Scientist: The target is a bacterial antibiotic biosynthesis monooxygenase: MSSDLAFYVQFQVKPERLEEWKDAVREVIDRMSAESTFVSCHMHQDIQDANRFTLYERWNEPSFETFMQNQLEAKSYRQAYHEKLPDMLAQPRTVSFLSHIQEWHQAR

The starting binder is a nanobody: QVQLQESGGGLVQSGGSLRLSCAASRNISSLNRLGWYRQAPGNQRELVASIFLSDLIYYVDSVKGRFTISRDIAENTVYLQMNSLNPEDTAVYYCKGFRWRGEEKDYYWGKGTQVTVSS

Modelled complex:
Amino acid sequence: MSSDLAFYVQFQVKPERLEEWKDAVREVIDRMSAESTFVSCHMHQDIQDANRFTLYERWNEPSFETFMQNQLEAKSYRQAYHEKLPDMLAQPRTVSFLSHIQEWHQAR
Amino acid sequence: QVQLQESGGGLVQSGGSLRLSCAASRNISSLNRLGWYRQAPGNQRELVASIFLSDLIYYVDSVKGRFTISRDIAENTVYLQMNSLNPEDTAVYYCKGFRWRGEEKDYYWGKGTQVTVSS
């Protein structure tokens, strides 16, 4: 039995690199979505700051170390994105590593 | 092809601080990840902290809030600032590098530096 690993990721994108970043991040997420341990990724743009984006990712991996081994260091398609990413951001991205506590859904 | 060398280990009392350095023989911006691992006697080598080329930083739970990983690209050096040390932090600390070389994966290990925390 594996537990979901979750990340909350925030990006502040340089305005002049916005379309390039959007193309790059979509491409890498498309590739990620084919992985057997991928669960979901929700991408949002901040309503009050058009250059700020967030990802909420869920992976069926038991820990970050396992995710690092099986995804970050095993899947070469991430290499080009990760090499270019710092140059497209106004500041380093932030990542929160999350443990699930509870979720609520409307009963209908 | 990339050599990594740790320094800064030593003996420190519980509650003390140490700063480890890992100097690389080549430009560290060519490495996709740099990390610190440690091995206590009788245990397997375990991850402590990582810093990725993409600026992602990760800490294992037992060191979060006490240890800080950072890098200095101009000095080709990665650092581990260790605060609030306790005897359970006693270990040999290793620097590890990872990079993609085409479709192949290259890993580089330092020789380690001993950290001893006395009560």

Numbering each chain sequentially, without an antibody scheme, how does it sit?

Colleague: The structures and all effects on binding are computed, not measured. In CDR2, binder F52, L56 and Y58 cover a hydrophobic patch of target F64, M68, L72, V95 and F97, while L53, S54 and D55 reach target H82, E83, P92 and R93. In CDR1, R33 forms a salt bridge with target E73. CDR3 surrounds that same glutamate with F98, W100 and Y107, and W100 extends along the target to Q79.

Scientist: What does Y58→M do?

Colleague: It is predicted to be harmless, and the baseline stays. Methionine keeps the tyrosine's contacts with target F64 and F97 and adds M68, so a flexible hydrophobic chain seems able to replace the ring. Elsewhere, the binder gains contacts with target E65 but loses some around H82.

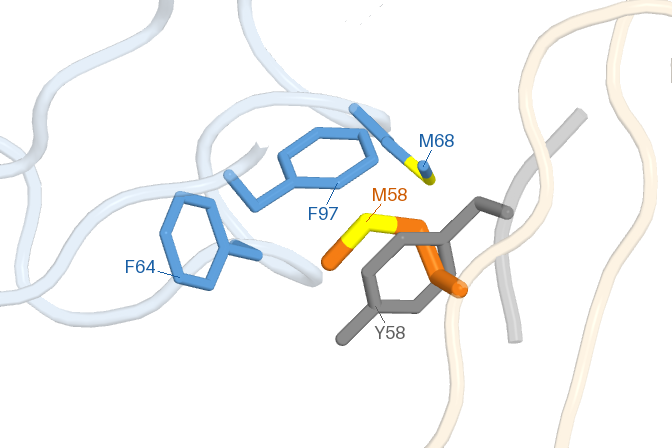
Y58→M beside target F64, M68 and F97, with the old side chain gray, the new one orange and the target blue. Only one of the repeated predictions is pictured each time, with dashes for its possible hydrogen bonds; only those that persist from model to model count as bonds in the text.

Scientist: And R33→K/L53→F?

Colleague: Computed binding is about level, so neither is kept. Lysine preserves the salt bridge to target E73 but lets go of M68, while position 53 trades target E83 for H82. Retaining the positive charge may be what makes this tolerable.

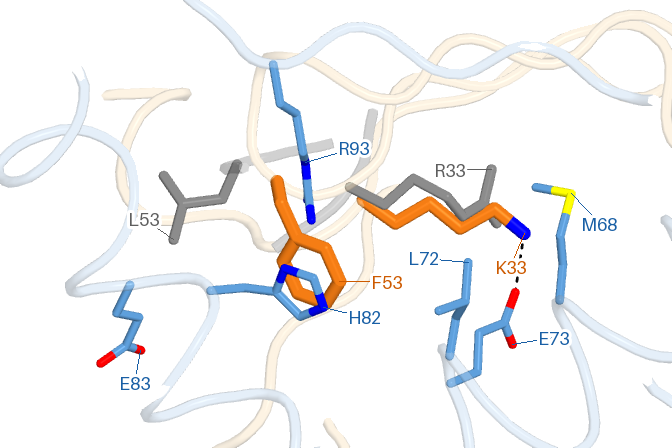
R33→K/L53→F near target M68, E73, H82 and E83.

Scientist: What about E103→H/K105→Y in CDR3?

Colleague: That mutant is far less likely to bind, by the model, which cannot place it reliably. The original residues only graze target S76, E73 and A74, so their contacts don't explain such a loss.

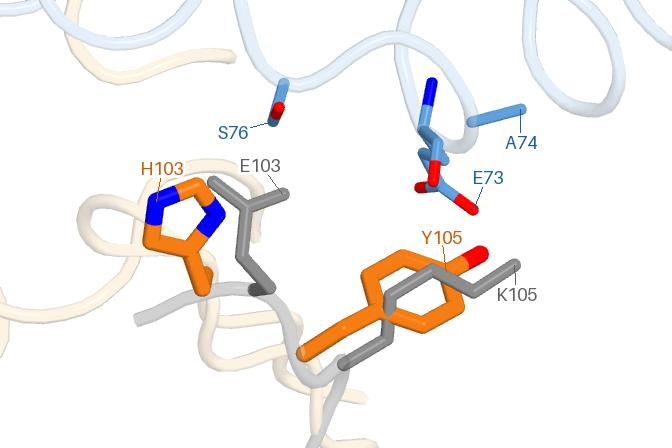
E103→H/K105→Y laid onto the earlier design's pose, near target E73, A74 and S76.

Scientist: How does L56→I fare?

Colleague: It comes out ahead in the prediction and becomes the baseline. Leucine touches target F64 and V95, whereas isoleucine lies against R93, V95 and F97. Binder F52 also reaches target F97, and Y58 reaches M68. The side chain is no larger, so the gain probably reflects a better fit along the target's strand.

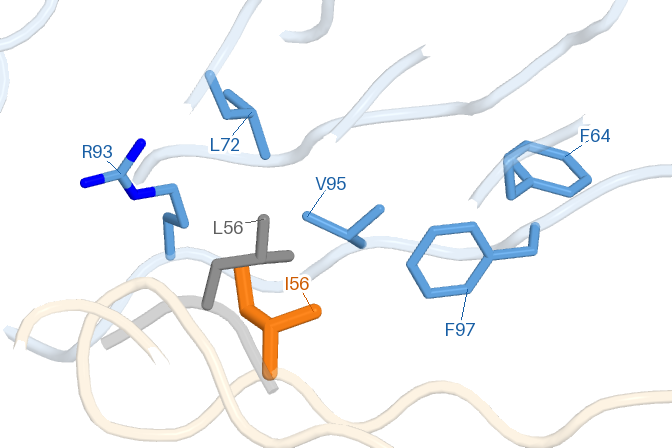
L56→I among target F64, R93, V95 and F97.

Scientist: With that isoleucine in place, what about D55→I/Y58→P?

Colleague: Computed binding hardly moves, and the baseline stands. Where aspartate only brushes target P92, I55 covers R93, V95 and F97, but binder I56 loses R93 and V95. Proline holds target F64 and F97, and binder I57 takes over M68. The loop appears to cover much the same patch with different residues.

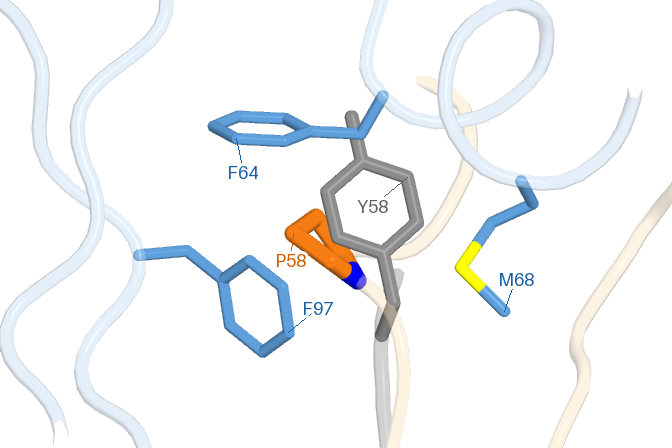
Y58→P beside target F64, M68 and F97.

Scientist: And F52→H/Y58→M?

Colleague: The pair is predicted to be very harmful, leaving no dependable placement. Baseline F52 rests against target M68, L72 and F97, a surface likely to suit phenylalanine better than polar histidine. Since Y58→M is tolerated in the starting design, suspicion falls on F52→H, though it is not tested alone.

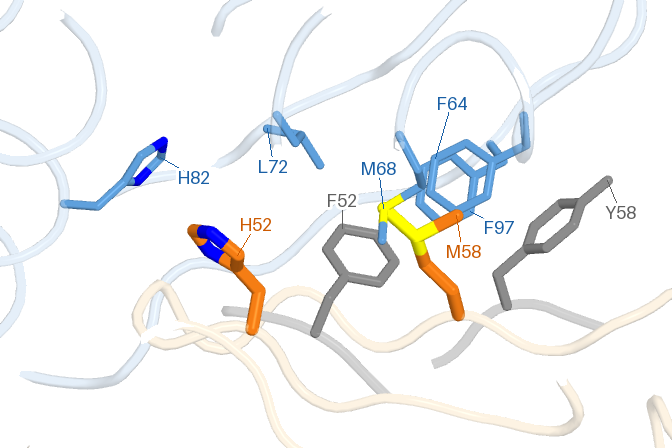
F52→H/Y58→M near target F64, M68, L72 and F97.

Scientist: What happens with Y58→M/F98→N?

Colleague: Computed binding drops steeply, and the model settles on no arrangement. Binder F98 normally lies against target E73, and a small amide would cover less of it. Given the earlier tolerance of methionine at 58, losing that ring is the likelier cause.

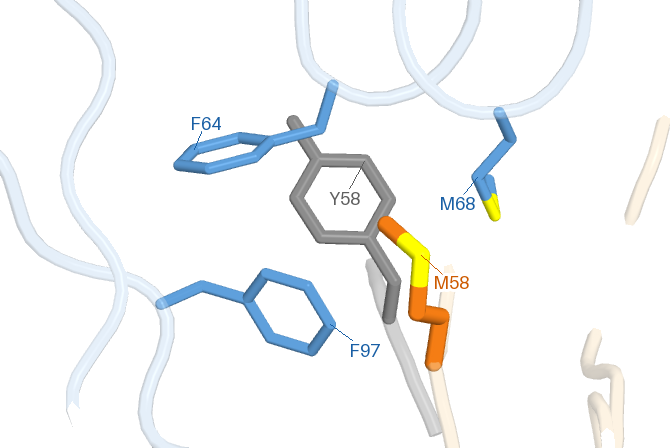
The Y58→M edit of this pair, near target F64, M68 and F97.

Scientist: And E104→D/K105→R?

Colleague: This mutant is more likely to bind, by the model, and both edits join the baseline. Neither acid at 104 has a lasting hold on the target. Arginine at 105 settles against target A74, which lysine only skims. Its broader tip may suit that surface, but the two edits can't be separated.

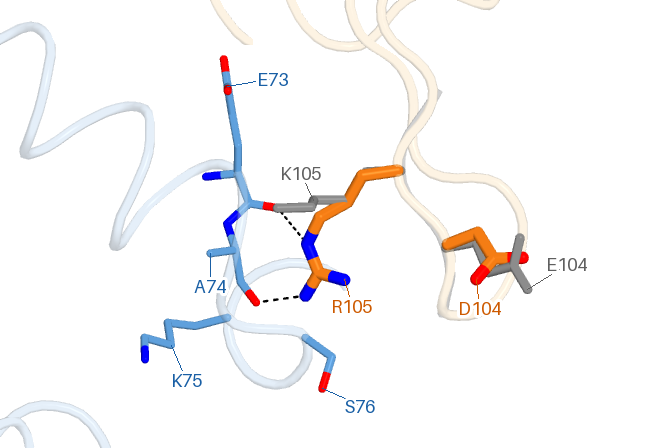
E104→D/K105→R near target E73, A74, K75 and S76.

Scientist: What does F98→Y/W100→T give?

Colleague: It falls far behind in the prediction, with no trustworthy complex. Binder W100 spans target E73 through S76 and touches Q79, a stretch threonine is too small to cover. Tyrosine also adds a hydroxyl to the ring beside target E73, so either edit could contribute.

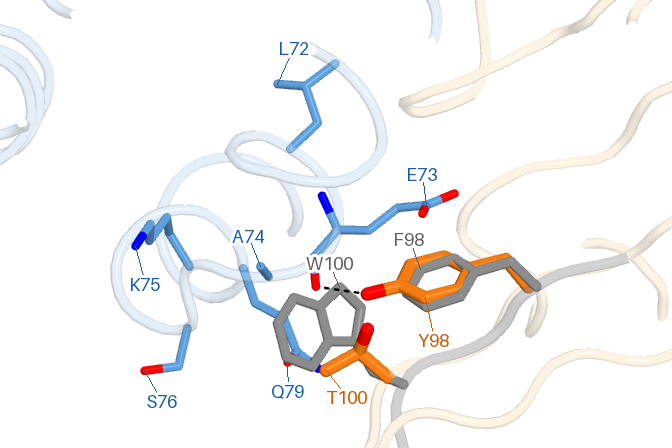
F98→Y/W100→T near target E73, A74, K75, S76 and Q79.

Scientist: Back in CDR2, what about F52→Y/I56→G?

Colleague: Computed binding goes down sharply, and the binder's position becomes uncertain. Glycine removes the side chain that meets target R93, V95 and F97, and may loosen the loop. Tyrosine puts a polar group on the ring that touches target L72. Both are plausible costs.

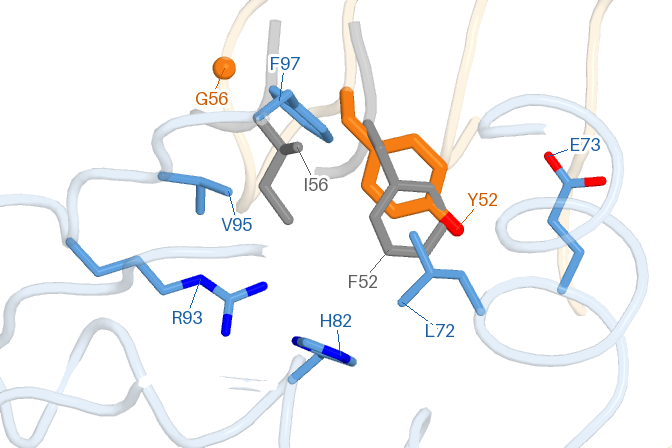
F52→Y/I56→G near target L72, R93, V95 and F97.

Scientist: And L53→V alone?

Colleague: It is predicted to be harmful, so leucine stays. Leucine touches target H82, while valine makes no lasting contact. The position seems to need reach, which fits the longer phenylalanine meeting H82 in the earlier pair.

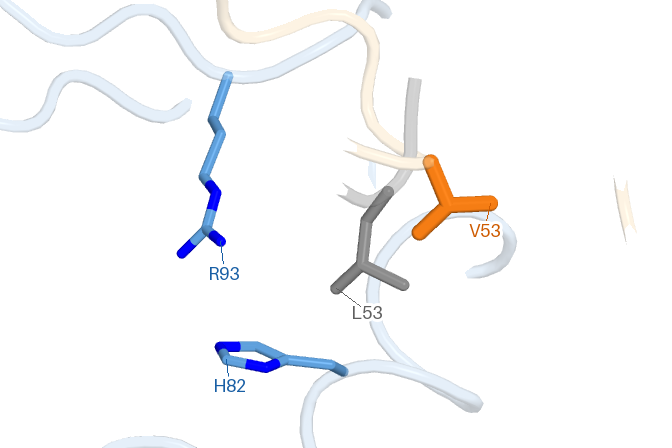
L53→V near target H82 and R93.

Scientist: What about N32→Q/S54→R?

Colleague: Computed binding goes up, and this becomes the baseline. Neither position consistently touches the target before or after, so any effect is presumably indirect. Binder D55 now meets target R93. W100 gives up lying along target E73, A74 and K75, instead hydrogen-bonding to the E73 backbone and touching H82. Which edit drives this is unclear.

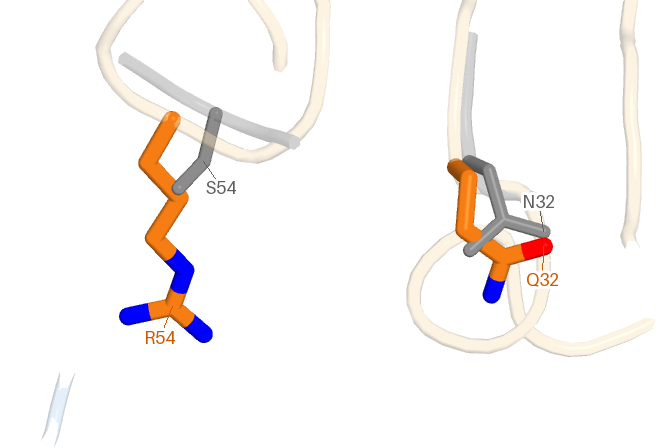
N32→Q/S54→R, with no target residue close enough to be drawn.

Scientist: How does I56→E/K96→H fare?

Colleague: It is much less likely to bind, by the model, which finds no convincing fit. Glutamate brings a charge to where isoleucine meets target V95 and F97, probably a costly burial even with R93 nearby. Binder K96 only brushes target E65 and Q69, but losing its charge near that glutamate could matter too.

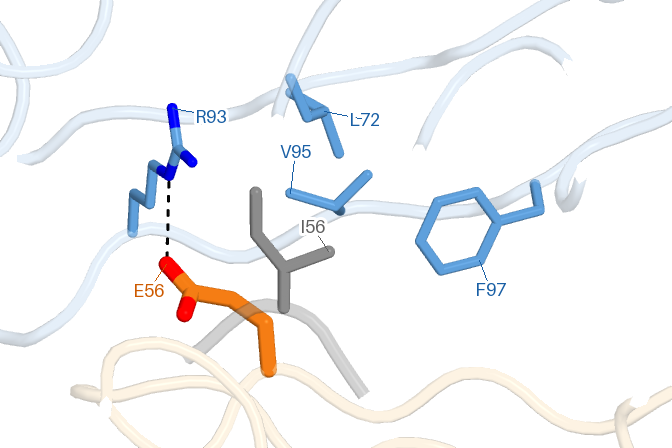
The I56→E edit of this pair, near target R93, V95 and F97.

Scientist: And I56→M?

Colleague: It comes out roughly even in the prediction, and isoleucine stays. Methionine loses target R93 but keeps V95 and F97, suggesting that hydrophobic cover of those two matters more than a branched side chain.

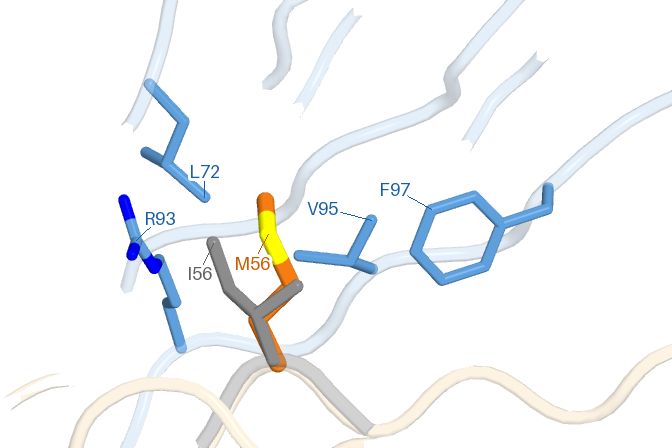
I56→M beside target R93, V95 and F97.

Scientist: What about R33→Y/I56→M?

Colleague: That is predicted to be severely harmful. Baseline R33 forms salt bridges with target E65 and E73, whereas tyrosine keeps only the M68 contact. Binder Y37 also loses its hydrogen bond to E65, and a new bridge from binder K96 to E73 doesn't compensate. M56 still covers target V95 and F97 and is tolerated alone, which points to the lost arginine.

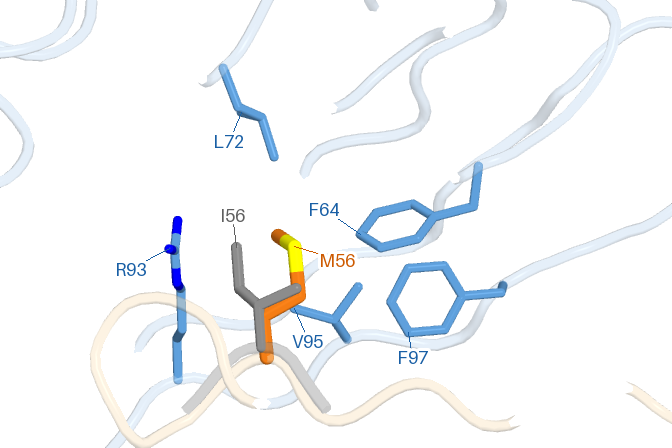
The I56→M edit of this pair, near target F64, V95 and F97.

Scientist: And Q32→Y/I56→M?

Colleague: This mutant lands far behind in the prediction. Unlike glutamine, tyrosine reaches target L72, Q79 and H82, even hydrogen-bonding to H82. But binder W100 loses H82, both W100 and R105 lose their hydrogen bonds to the target E73 backbone, and M56 retains only V95. With I56→M neutral alone, the likely explanation is that tyrosine crowds CDR3 out of place.

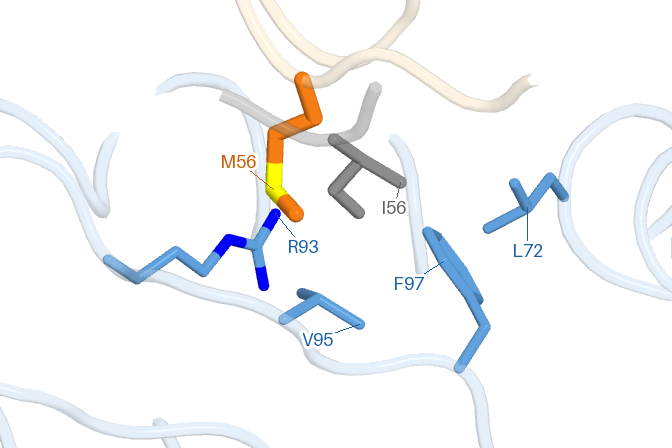
The I56→M edit of this pair, near target R93, V95 and F97.

Scientist: What does R33→Y/W100→L do?

Colleague: Computed binding falls a long way. Position 33 again loses its salt bridges to target E65 and E73. Leucine touches target S76, and its backbone hydrogen-bonds to Q79, but it lacks tryptophan's bond to the E73 backbone and its contact with H82. As R33→Y is already suspect, leucine's share is unknown.

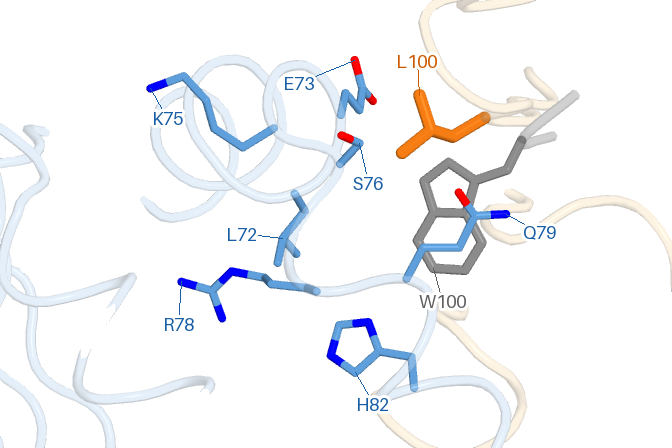
The W100→L edit of this pair, near target E73, S76, Q79 and H82.

Scientist: And W100→Y/Y107→H?

Colleague: The pair is predicted to be neutral and isn't kept. Tyrosine at 100 still touches target Q79 and H82, and hydrogen-bonds to H82 and the L72 backbone, so another polar aromatic seems able to stand in for tryptophan. Histidine at 107 loses the hydrogen bond to target E73, and a gain at one position could be masking a cost at the other.

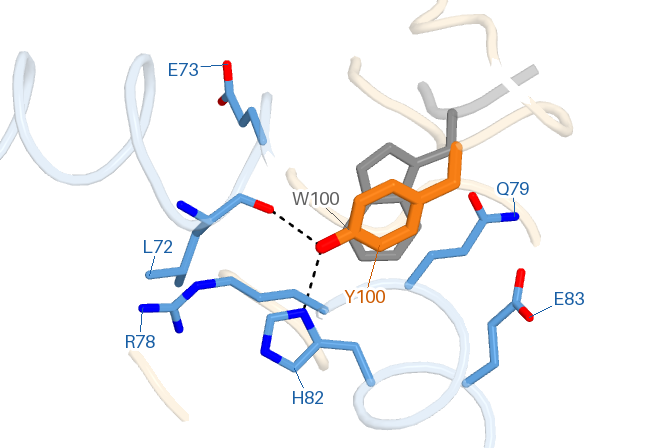
The W100→Y edit of this pair, near target L72, E73, Q79 and H82.

Scientist: What about I57→V?

Colleague: Computed binding is essentially unchanged, and the baseline stays. Both residues only skim target F97, so the missing methyl group probably has little to do there.

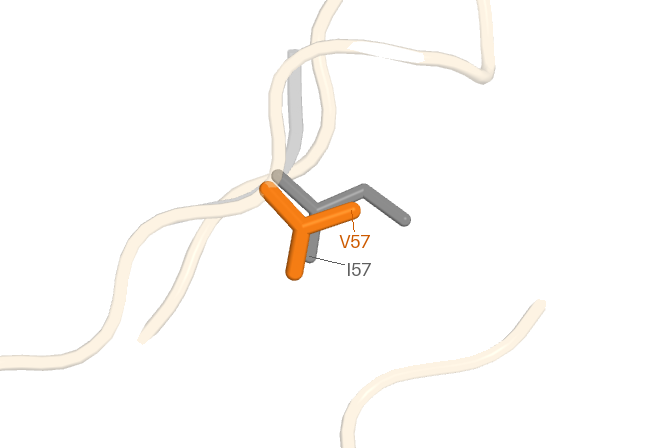
I57→V, with no target residue close enough to be drawn.

Scientist: Which design is best overall?

Colleague: The one carrying N32→Q/S54→R/L56→I/E104→D/K105→R. It comes out far ahead of the start in the prediction, though the modelled interface is only moderately certain.

Its sequence is: QVQLQESGGGLVQSGGSLRLSCAASRNISSLQRLGWYRQAPGNQRELVASIFLRDIIYYVDSVKGRFTISRDIAENTVYLQMNSLNPEDTAVYYCKGFRWRGEDRDYYWGKGTQVTVSS

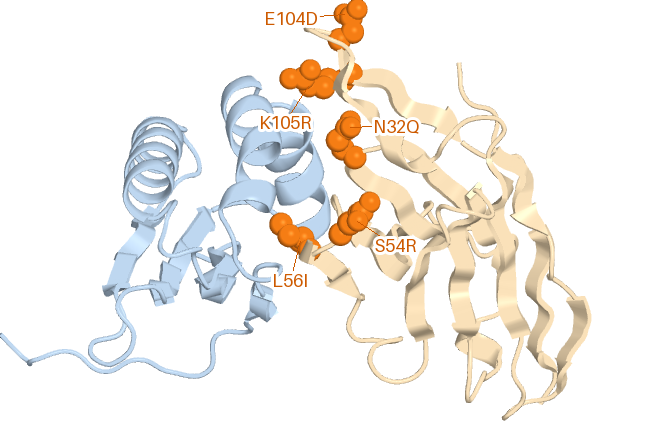
The whole final complex, with the target pale blue, the binder pale orange and the side chains that differ from the start as orange spheres.

Scientist: So what does this target want from a binder?

Colleague: The predictions favor hydrophobic cover from CDR2. That means isoleucine or methionine at binder 56 against target V95 and F97, phenylalanine at 52 against L72, and enough length at 53 to reach H82. Position 58, over target F64 and F97, is more forgiving.

They also favor polar partners for target E65 and E73, notably a positive side chain at binder 33, supported by hydrogen bonds from framework Y37 and CDR3. Within CDR3, they favor phenylalanine at 98, a hydrogen-bonding aromatic at 100 against target Q79 and H82, and R105, paired with D104, bonding to the backbone of target E73 and A74. Binder Q32 and R54 are favored together despite making no direct contact.

Avoid valine at 53 and tyrosine at 32 or 33. Be wary of polar rings at 52, glycine or glutamate at 56, small residues at 98 or 100, and E103→H/K105→Y. Apart from the valine, these warnings come from paired edits, so blame on any single residue remains an inference.